The starting design is a nanobody modelled against the helices of a tetratricopeptide repeat protein from Streptomyces.

Target: MALRHRAHYLSEIGDLAGAVEVSEQLLADRLRVLGEDHPQVLTTRHNLANLRGRAGDAAGAAEALERLVPDMERVHGADFICTVLSRRAAVRWREEADGTSQGTE

Starting nanobody: EVQLVESGGGLVQAGESLRLSCAASGSIADIWFMGWYRQPPGKQREGVAAINSFDDTAYAESVKGRFAISKANAKNTVYLQMNSLRPEDTAVYYCKVDSSDGEYWGQGTQVTVSS

In silico complex, binder last:
Amino acid sequence: MALRHRAHYLSEIGDLAGAVEVSEQLLADRLRVLGEDHPQVLTTRHNLANLRGRAGDAAGAAEALERLVPDMERVHGADFICTVLSRRAAVRWREEADGTSQGTE
Amino acid sequence: EVQLVESGGGLVQAGESLRLSCAASGSIADIWFMGWYRQPPGKQREGVAAINSFDDTAYAESVKGRFAISKANAKNTVYLQMNSLRPEDTAVYYCKVDSSDGEYWGQGTQVTVSS
């Protein structure tokens, strides 16, 4: 079996800490190679934030996405589809962090 | 290697509906985002709808309330339901997948909406 240490794959098999670590390394590498405003850097930040939230850090996910949205707005505009998606994700994780989903299930 | 196959395009009258499908095949990697972009005649490609692995969705203002994106995780497939079509929706529609290996694009499917 060709096992790839990719964030999504690790997340699918339940190794969320591993998925976060791999995505952090990917982000660092992409920042160095591509620069902070590159679309792939911005989408990597989006994915990493969601992985942190899935790993139990809803507040950290919200903070990361709240920082990401202004950067995407500056680089791509407020109506760019990934900017809109990131804004919606930020709202979702902020609501989770404030406990609005606790005990509802 | 991921290959993306779009289907469901065609010629329709204004006010009608179409449903686009895009299936990702081959060696499936870490898929983070799936979405639809379109290129109207003589214009630049623009984002239409996107969905992430947590099911957050986003839409261009011009299609909000008329288009709906969804996915079937077991099939690695993304759909775009397009209702109340207008001539301005005429474009080549492209499926896009963002993964840890980079982005992948389909070859496009033509949607033509006549008045």

Residues are numbered sequentially along each chain, not by an antibody scheme. The binder's CDR1 stretches from target His8 to Leu85, CDR2 meets target Ile81 through Arg92 with framework help, and CDR3 reaches target Arg30. All structures and binding outcomes here are computed, not measured. Each mutant is built from and compared with the incumbent, the best design so far.

Binder Tyr59 grazes target Ile81, and binder Gly102 grazes target Arg30 and Gln40. What do arginine in place of Tyr59 and asparagine in place of Gly102 do to binding? Predicted binding is essentially unchanged. Arg59 brushes target Ile81 and Val84, while Asn102 finds no lasting partner. Both positions seem peripheral.

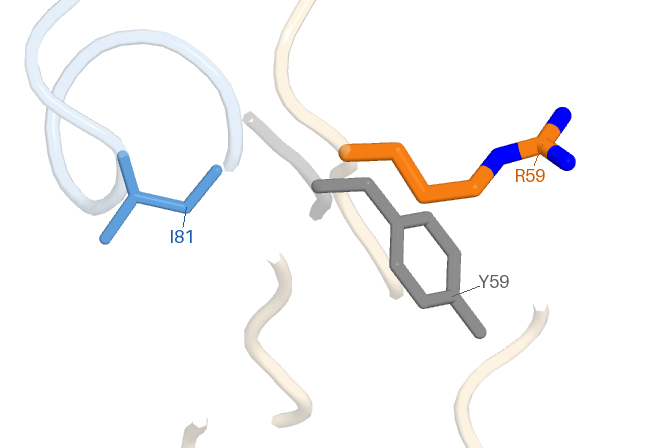
Arginine in place of binder Tyr59 near target Ile81, with old side chains gray, new ones orange and target residues blue. Dashes in these pictures mark polar contacts in a single prediction; a bond that most other predictions lack is treated as absent in the text.

Binder Asp30 rests on target His8 and hydrogen-bonds to its backbone; binder Phe54 lies against target Arg54. Is the mutant with proline in place of Asp30 and glycine in place of Phe54 a poorer binder? No, it is predicted to bind better and becomes the incumbent. Pro30 nestles against target Arg4, His5 and His8, and binder Ser53 gains a hydrogen bond to target Asn50. Proline may stiffen CDR1 and glycine may let CDR2 settle, but their contributions cannot be separated.

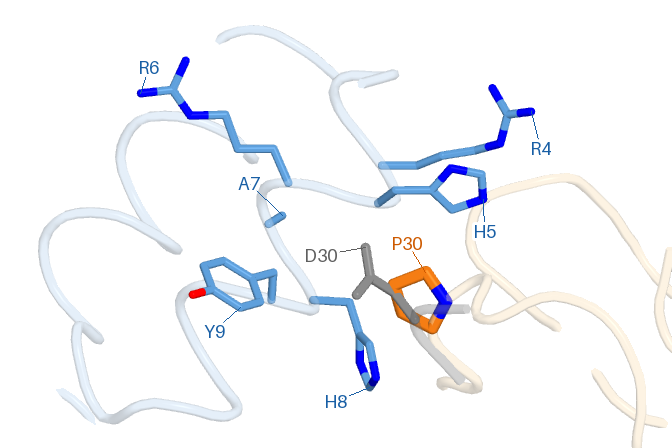
Proline in place of binder Asp30, beside target Arg4, His5 and His8.

Binder Ala29 skims target His5, and binder Gly54 skims target Asn50 and Arg92. Would glutamine in place of Ala29 and tryptophan in place of Gly54 raise or lower binding? Lower it sharply, the prediction says. Gln29 meets target His5 and Trp54 covers target Asn47, Asn50, Leu51 and Arg54, but binder Ser53 loses its hydrogen bond. The large ring may displace its neighbors.

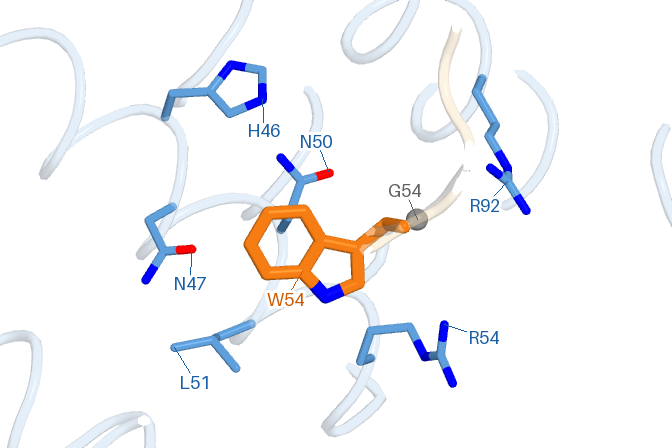
Tryptophan in place of binder Gly54, with target Asn47, Asn50, Leu51 and Arg54.

Binder Asp56 touches target Ala89 and forms a salt bridge with target Arg92; binder Gly102 lies near target Gln40. True or false: glutamine in place of Asp56 with tyrosine in place of Gly102 strengthens binding. False; predicted binding is far weaker, and no reliable complex emerges. The lost charge pair is a plausible cause.

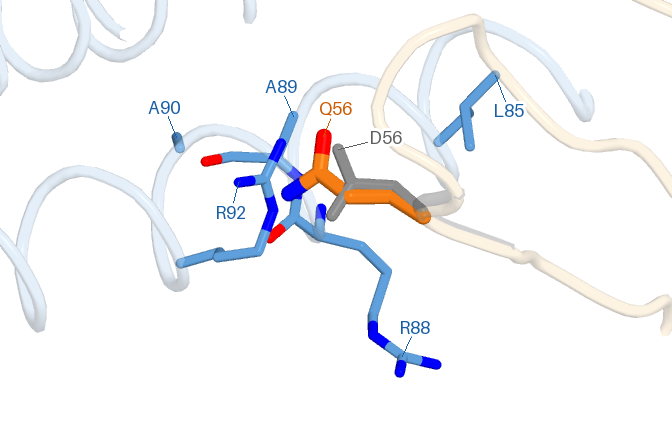
Glutamine in place of binder Asp56, laid onto the incumbent's pose near target Ala89 and Arg92.

What does asparagine in place of binder Asp56, the partner of target Arg92, do on its own? It severely impairs predicted binding, leaving the placement uncertain. Asparagine keeps nearly the same shape without the charge, so the negative charge appears to be what matters.

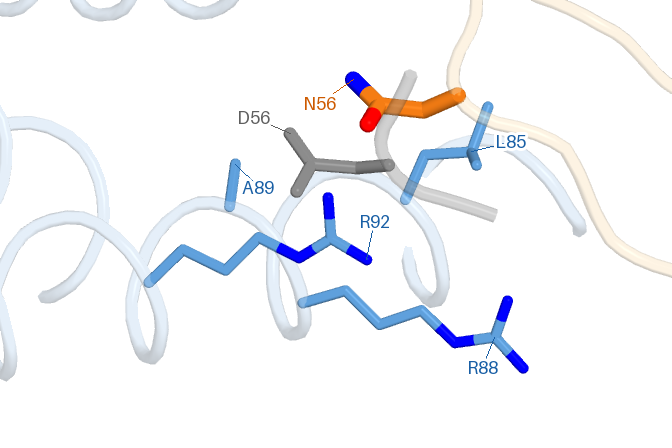
Asparagine in place of binder Asp56, with target Arg88, Ala89 and Arg92.

Binder Asp98 brushes target Cys82, while binder Ser100 touches target Arg4 and makes a backbone hydrogen bond to target Arg30. Is the mutant with leucine in place of Asp98 and tryptophan in place of Ser100 a poorer binder? Yes, it is predicted to be poorer. Leu98 reaches target Thr43 and Trp100 reaches target Leu26, which binder Trp32 lets go. The two tryptophans may compete for one surface.

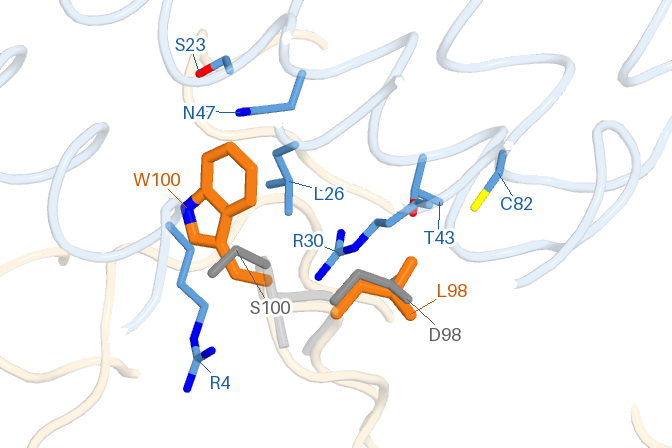
Tryptophan in place of binder Ser100 and leucine in place of Asp98, near target Leu26, Arg30 and Thr43.

Binder Trp32 covers target Leu26, Thr43, Thr44 and Asn47, and binder Asp56 pairs with target Arg92. Would lysine in place of Trp32 and leucine in place of Asp56 raise or lower binding? The expected result is a steep drop, with no dependable binding mode. Losing the salt bridge could suffice, so lysine's effect remains unknown.

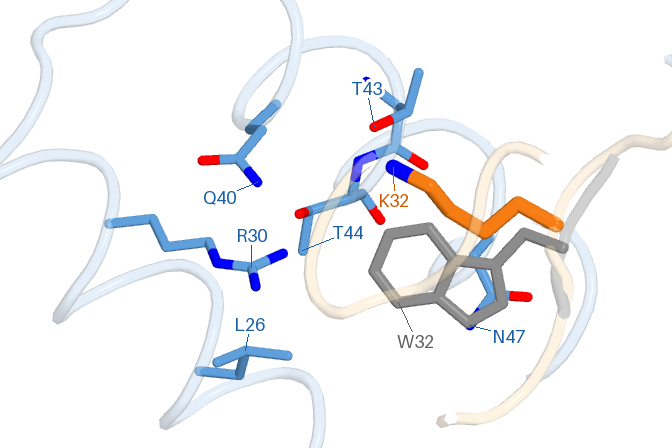
Lysine in place of binder Trp32, laid onto the incumbent's pose by target Leu26, Thr43, Thr44 and Asn47.

True or false: isoleucine in place of binder Asp56, which pairs with target Arg92, and glutamine in place of binder Gly102, near target Gln40, strengthen binding. False; predicted binding weakens. Ile56 lies against target Leu85, Arg88, Ala89 and Arg92, while Gln102 stays marginal and binder Trp32 and Ala58 shed contacts. Nonpolar packing seems only a partial substitute for the charge.

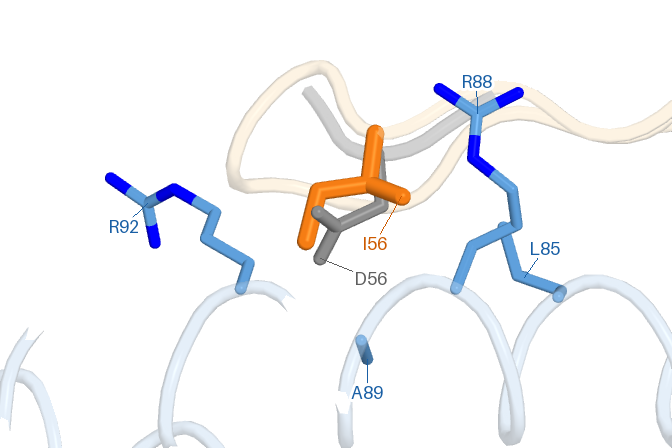
Isoleucine in place of binder Asp56, among target Leu85, Arg88, Ala89 and Arg92.

Binder Pro30 contacts target Arg4, His5 and His8; binder Ser100 contacts target Arg4 and Arg30. What do leucine in place of Pro30 and tyrosine in place of Ser100 do? They leave predicted binding about level. Leu30 keeps only target His8, while Tyr100 adds target Ala7 and Leu26. A loss and a gain may cancel.

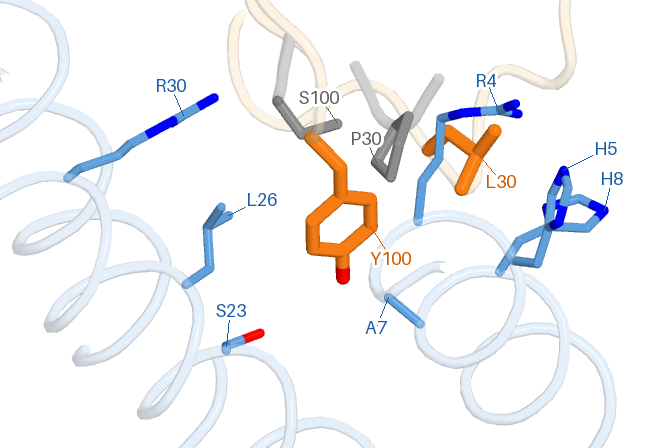
Tyrosine in place of binder Ser100 and leucine in place of Pro30, near target Arg4, His8 and Leu26.

Binder Phe33 sits against target Thr43, His46 and Leu85. Is the mutant with isoleucine in place of Phe33 a poorer binder? No, its predicted binding is better, and it becomes the incumbent. Ile33 keeps target His46 and Leu85 and trades Thr43 for Cys82. A compact, branched side chain probably fits between these helices more comfortably than a ring.

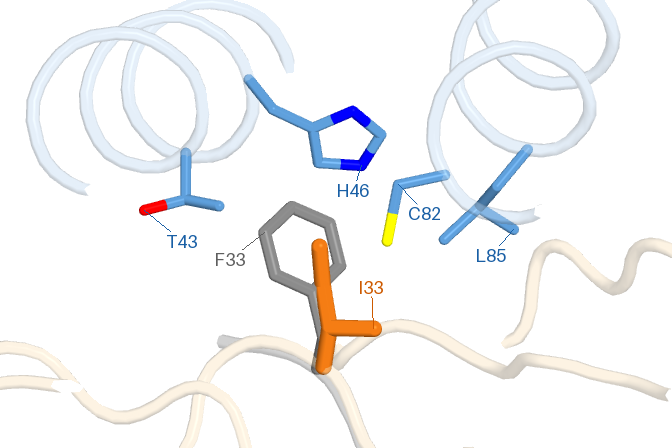
Isoleucine in place of binder Phe33, with target Thr43, His46, Cys82 and Leu85.

Binder Asn52 hydrogen-bonds to target His46. Would aspartate in place of Asn52 raise or lower binding? Neither, according to the prediction. Asp52 keeps that bond, adds one to target Asn50 and touches target Leu85. The cost of partly burying a charge may offset the additions.

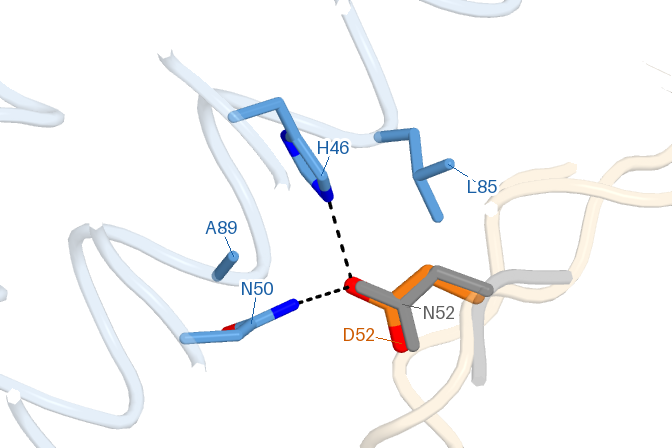
Aspartate in place of binder Asn52, near target His46, Asn50 and Leu85.

Binder Asp101 leans on target Arg4. True or false: serine in place of Asp101 strengthens binding. False; computed binding hardly moves. Ser101 keeps the contact, suggesting that charge matters little here, despite the neighboring arginine.

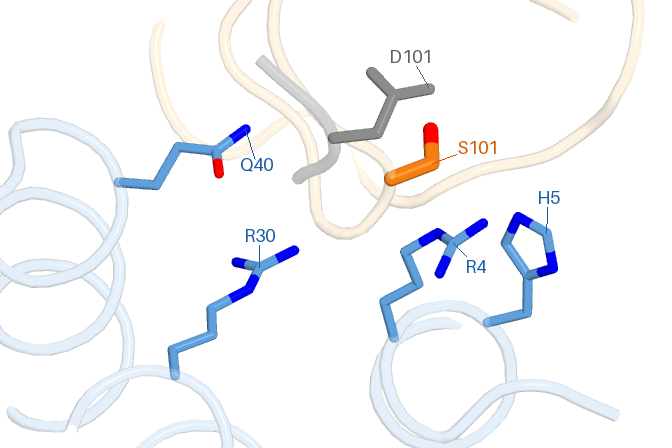
Serine in place of binder Asp101, beside target Arg4.

Binder Ala29 now skims target Arg4, and binder Asp56 still pairs with target Arg92. What do glutamine in place of Ala29 and lysine in place of Asp56 do? They greatly impair predicted binding, and the complex cannot be placed reliably. Lysine would face a like charge, probably turning attraction into repulsion.

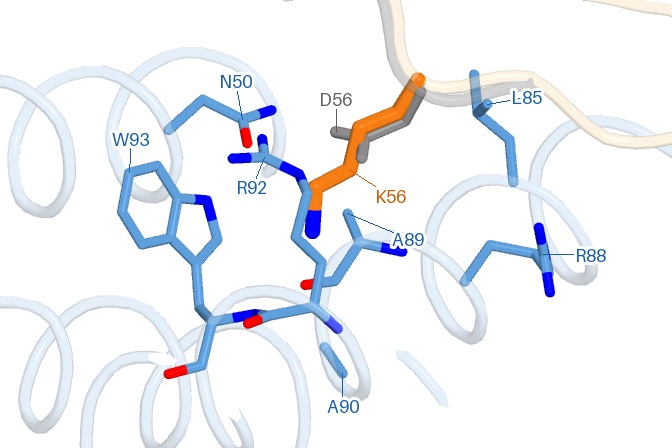
Lysine in place of binder Asp56, laid onto the incumbent's pose near target Arg88 and Arg92.

Binder Thr57 makes a backbone hydrogen bond to target Arg88, and binder Ser100 contacts target Arg4 and Arg30. Is the mutant with isoleucine in place of Thr57 and leucine in place of Ser100 a poorer binder? No, it is modelled as better and takes over as incumbent. Ile57 loses its bond, while Leu100 keeps the one to target Arg30 and settles on target Leu26 and Asn47. The binder shifts: its Ser27 hydrogen-bonds to target His8, its Pro30 moves to target Ser11, and its Trp32 leaves target Thr43 and Thr44. Leucine's packing may help, though neither change is tested alone.

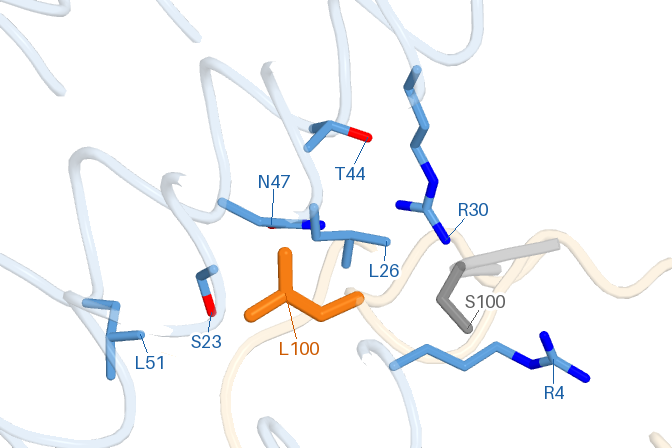
Leucine in place of binder Ser100, with target Leu26, Arg30 and Asn47.

Binder Ala58 fits against target Ile81, Val84 and Leu85, and binder Leu100 against target Leu26 and Asn47. Would isoleucine in place of Ala58 and histidine in place of Leu100 raise or lower binding? Lower it drastically, by prediction, with no trustworthy arrangement found. Isoleucine may overfill alanine's niche, though histidine could contribute.

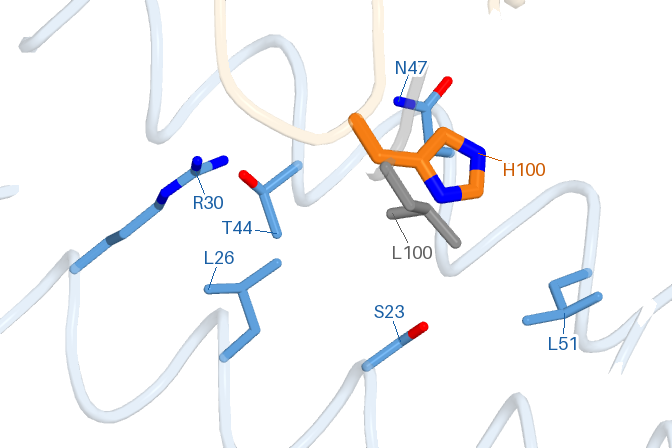
Histidine in place of binder Leu100, near target Leu26, Arg30 and Asn47.

Binder Ser27 hydrogen-bonds to target His8, and binder Leu100 rests on target Leu26 and Asn47. True or false: threonine in place of Ser27 with glutamine in place of Leu100 strengthens binding. False; predicted binding is similar. Thr27 loses steady contact, but Gln100 bonds to the backbone of target Arg4, and binder Trp32 regains target Leu26, Thr43 and Thr44. These exchanges seem to balance.

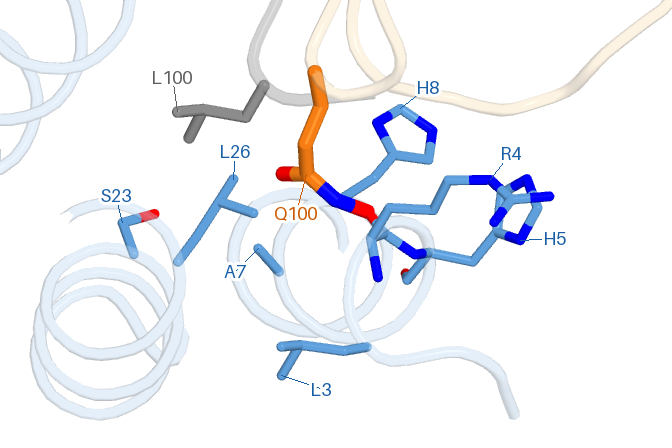
Glutamine in place of binder Leu100, near target Arg4 and Leu26.

Binder Ala58 occupies the patch at target Ile81, Val84 and Leu85, while binder Ser99 grazes target Asn47. What do arginine in place of Ala58 and asparagine in place of Ser99 do? They badly impair predicted binding, and no convincing complex forms. A long, charged side chain probably suits this snug, nonpolar patch poorly, although the change at 99 is not tested separately.

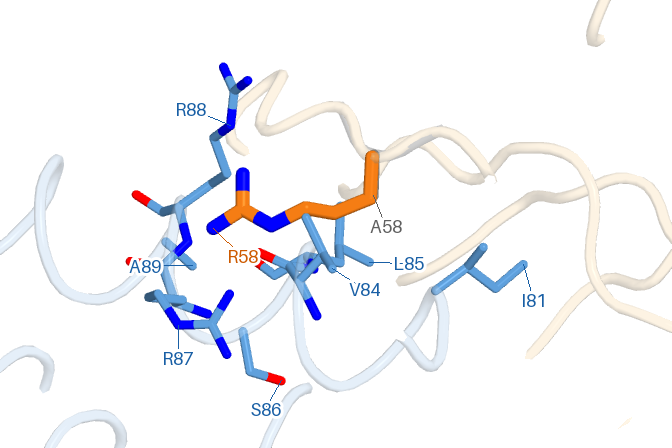
Arginine in place of binder Ala58, laid onto the incumbent's pose by target Ile81, Val84 and Leu85.

The best design overall carries Pro30, Ile33, Gly54, Ile57 and Leu100. It is predicted to bind far better than the start, with a confidently modelled interface.

Final nanobody: EVQLVESGGGLVQAGESLRLSCAASGSIAPIWIMGWYRQPPGKQREGVAAINSGDDIAYAESVKGRFAISKANAKNTVYLQMNSLRPEDTAVYYCKVDSLDGEYWGQGTQVTVSS

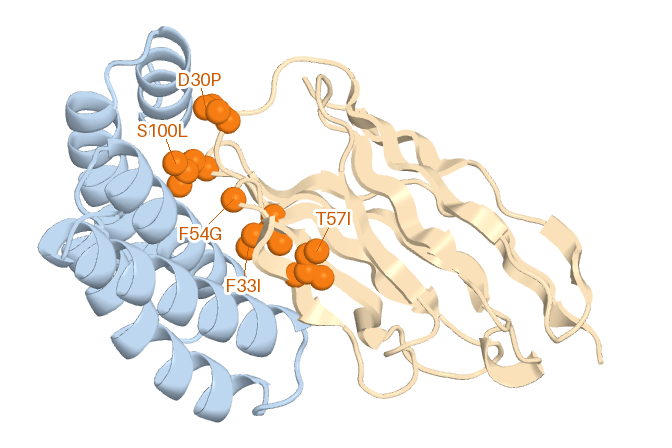
The whole final complex, with the target pale blue, the binder pale orange and side chains that differ from the start as orange spheres.

The predictions most clearly favor aspartate at binder position 56, paired with target Arg92. They also favor a compact hydrophobic residue at binder 33, against target His46 and Leu85, and apparently a small one at binder 58, which joins binder Tyr37 and Ala50 around target Ile81. Binder 52 can be asparagine or aspartate, either bonding to target His46. Binder 100 holds target Arg30 through its backbone and accepts several side chains; leucine there with Ile57 is favored as a pair, as is Pro30 with Gly54.

The predictions argue against removing or reversing the charge at binder 56 and, less certainly because those changes come in pairs, against tryptophan at 54 or bulk at 58. Added contacts alone are a poor guide, since several mutants gain them without any predicted benefit.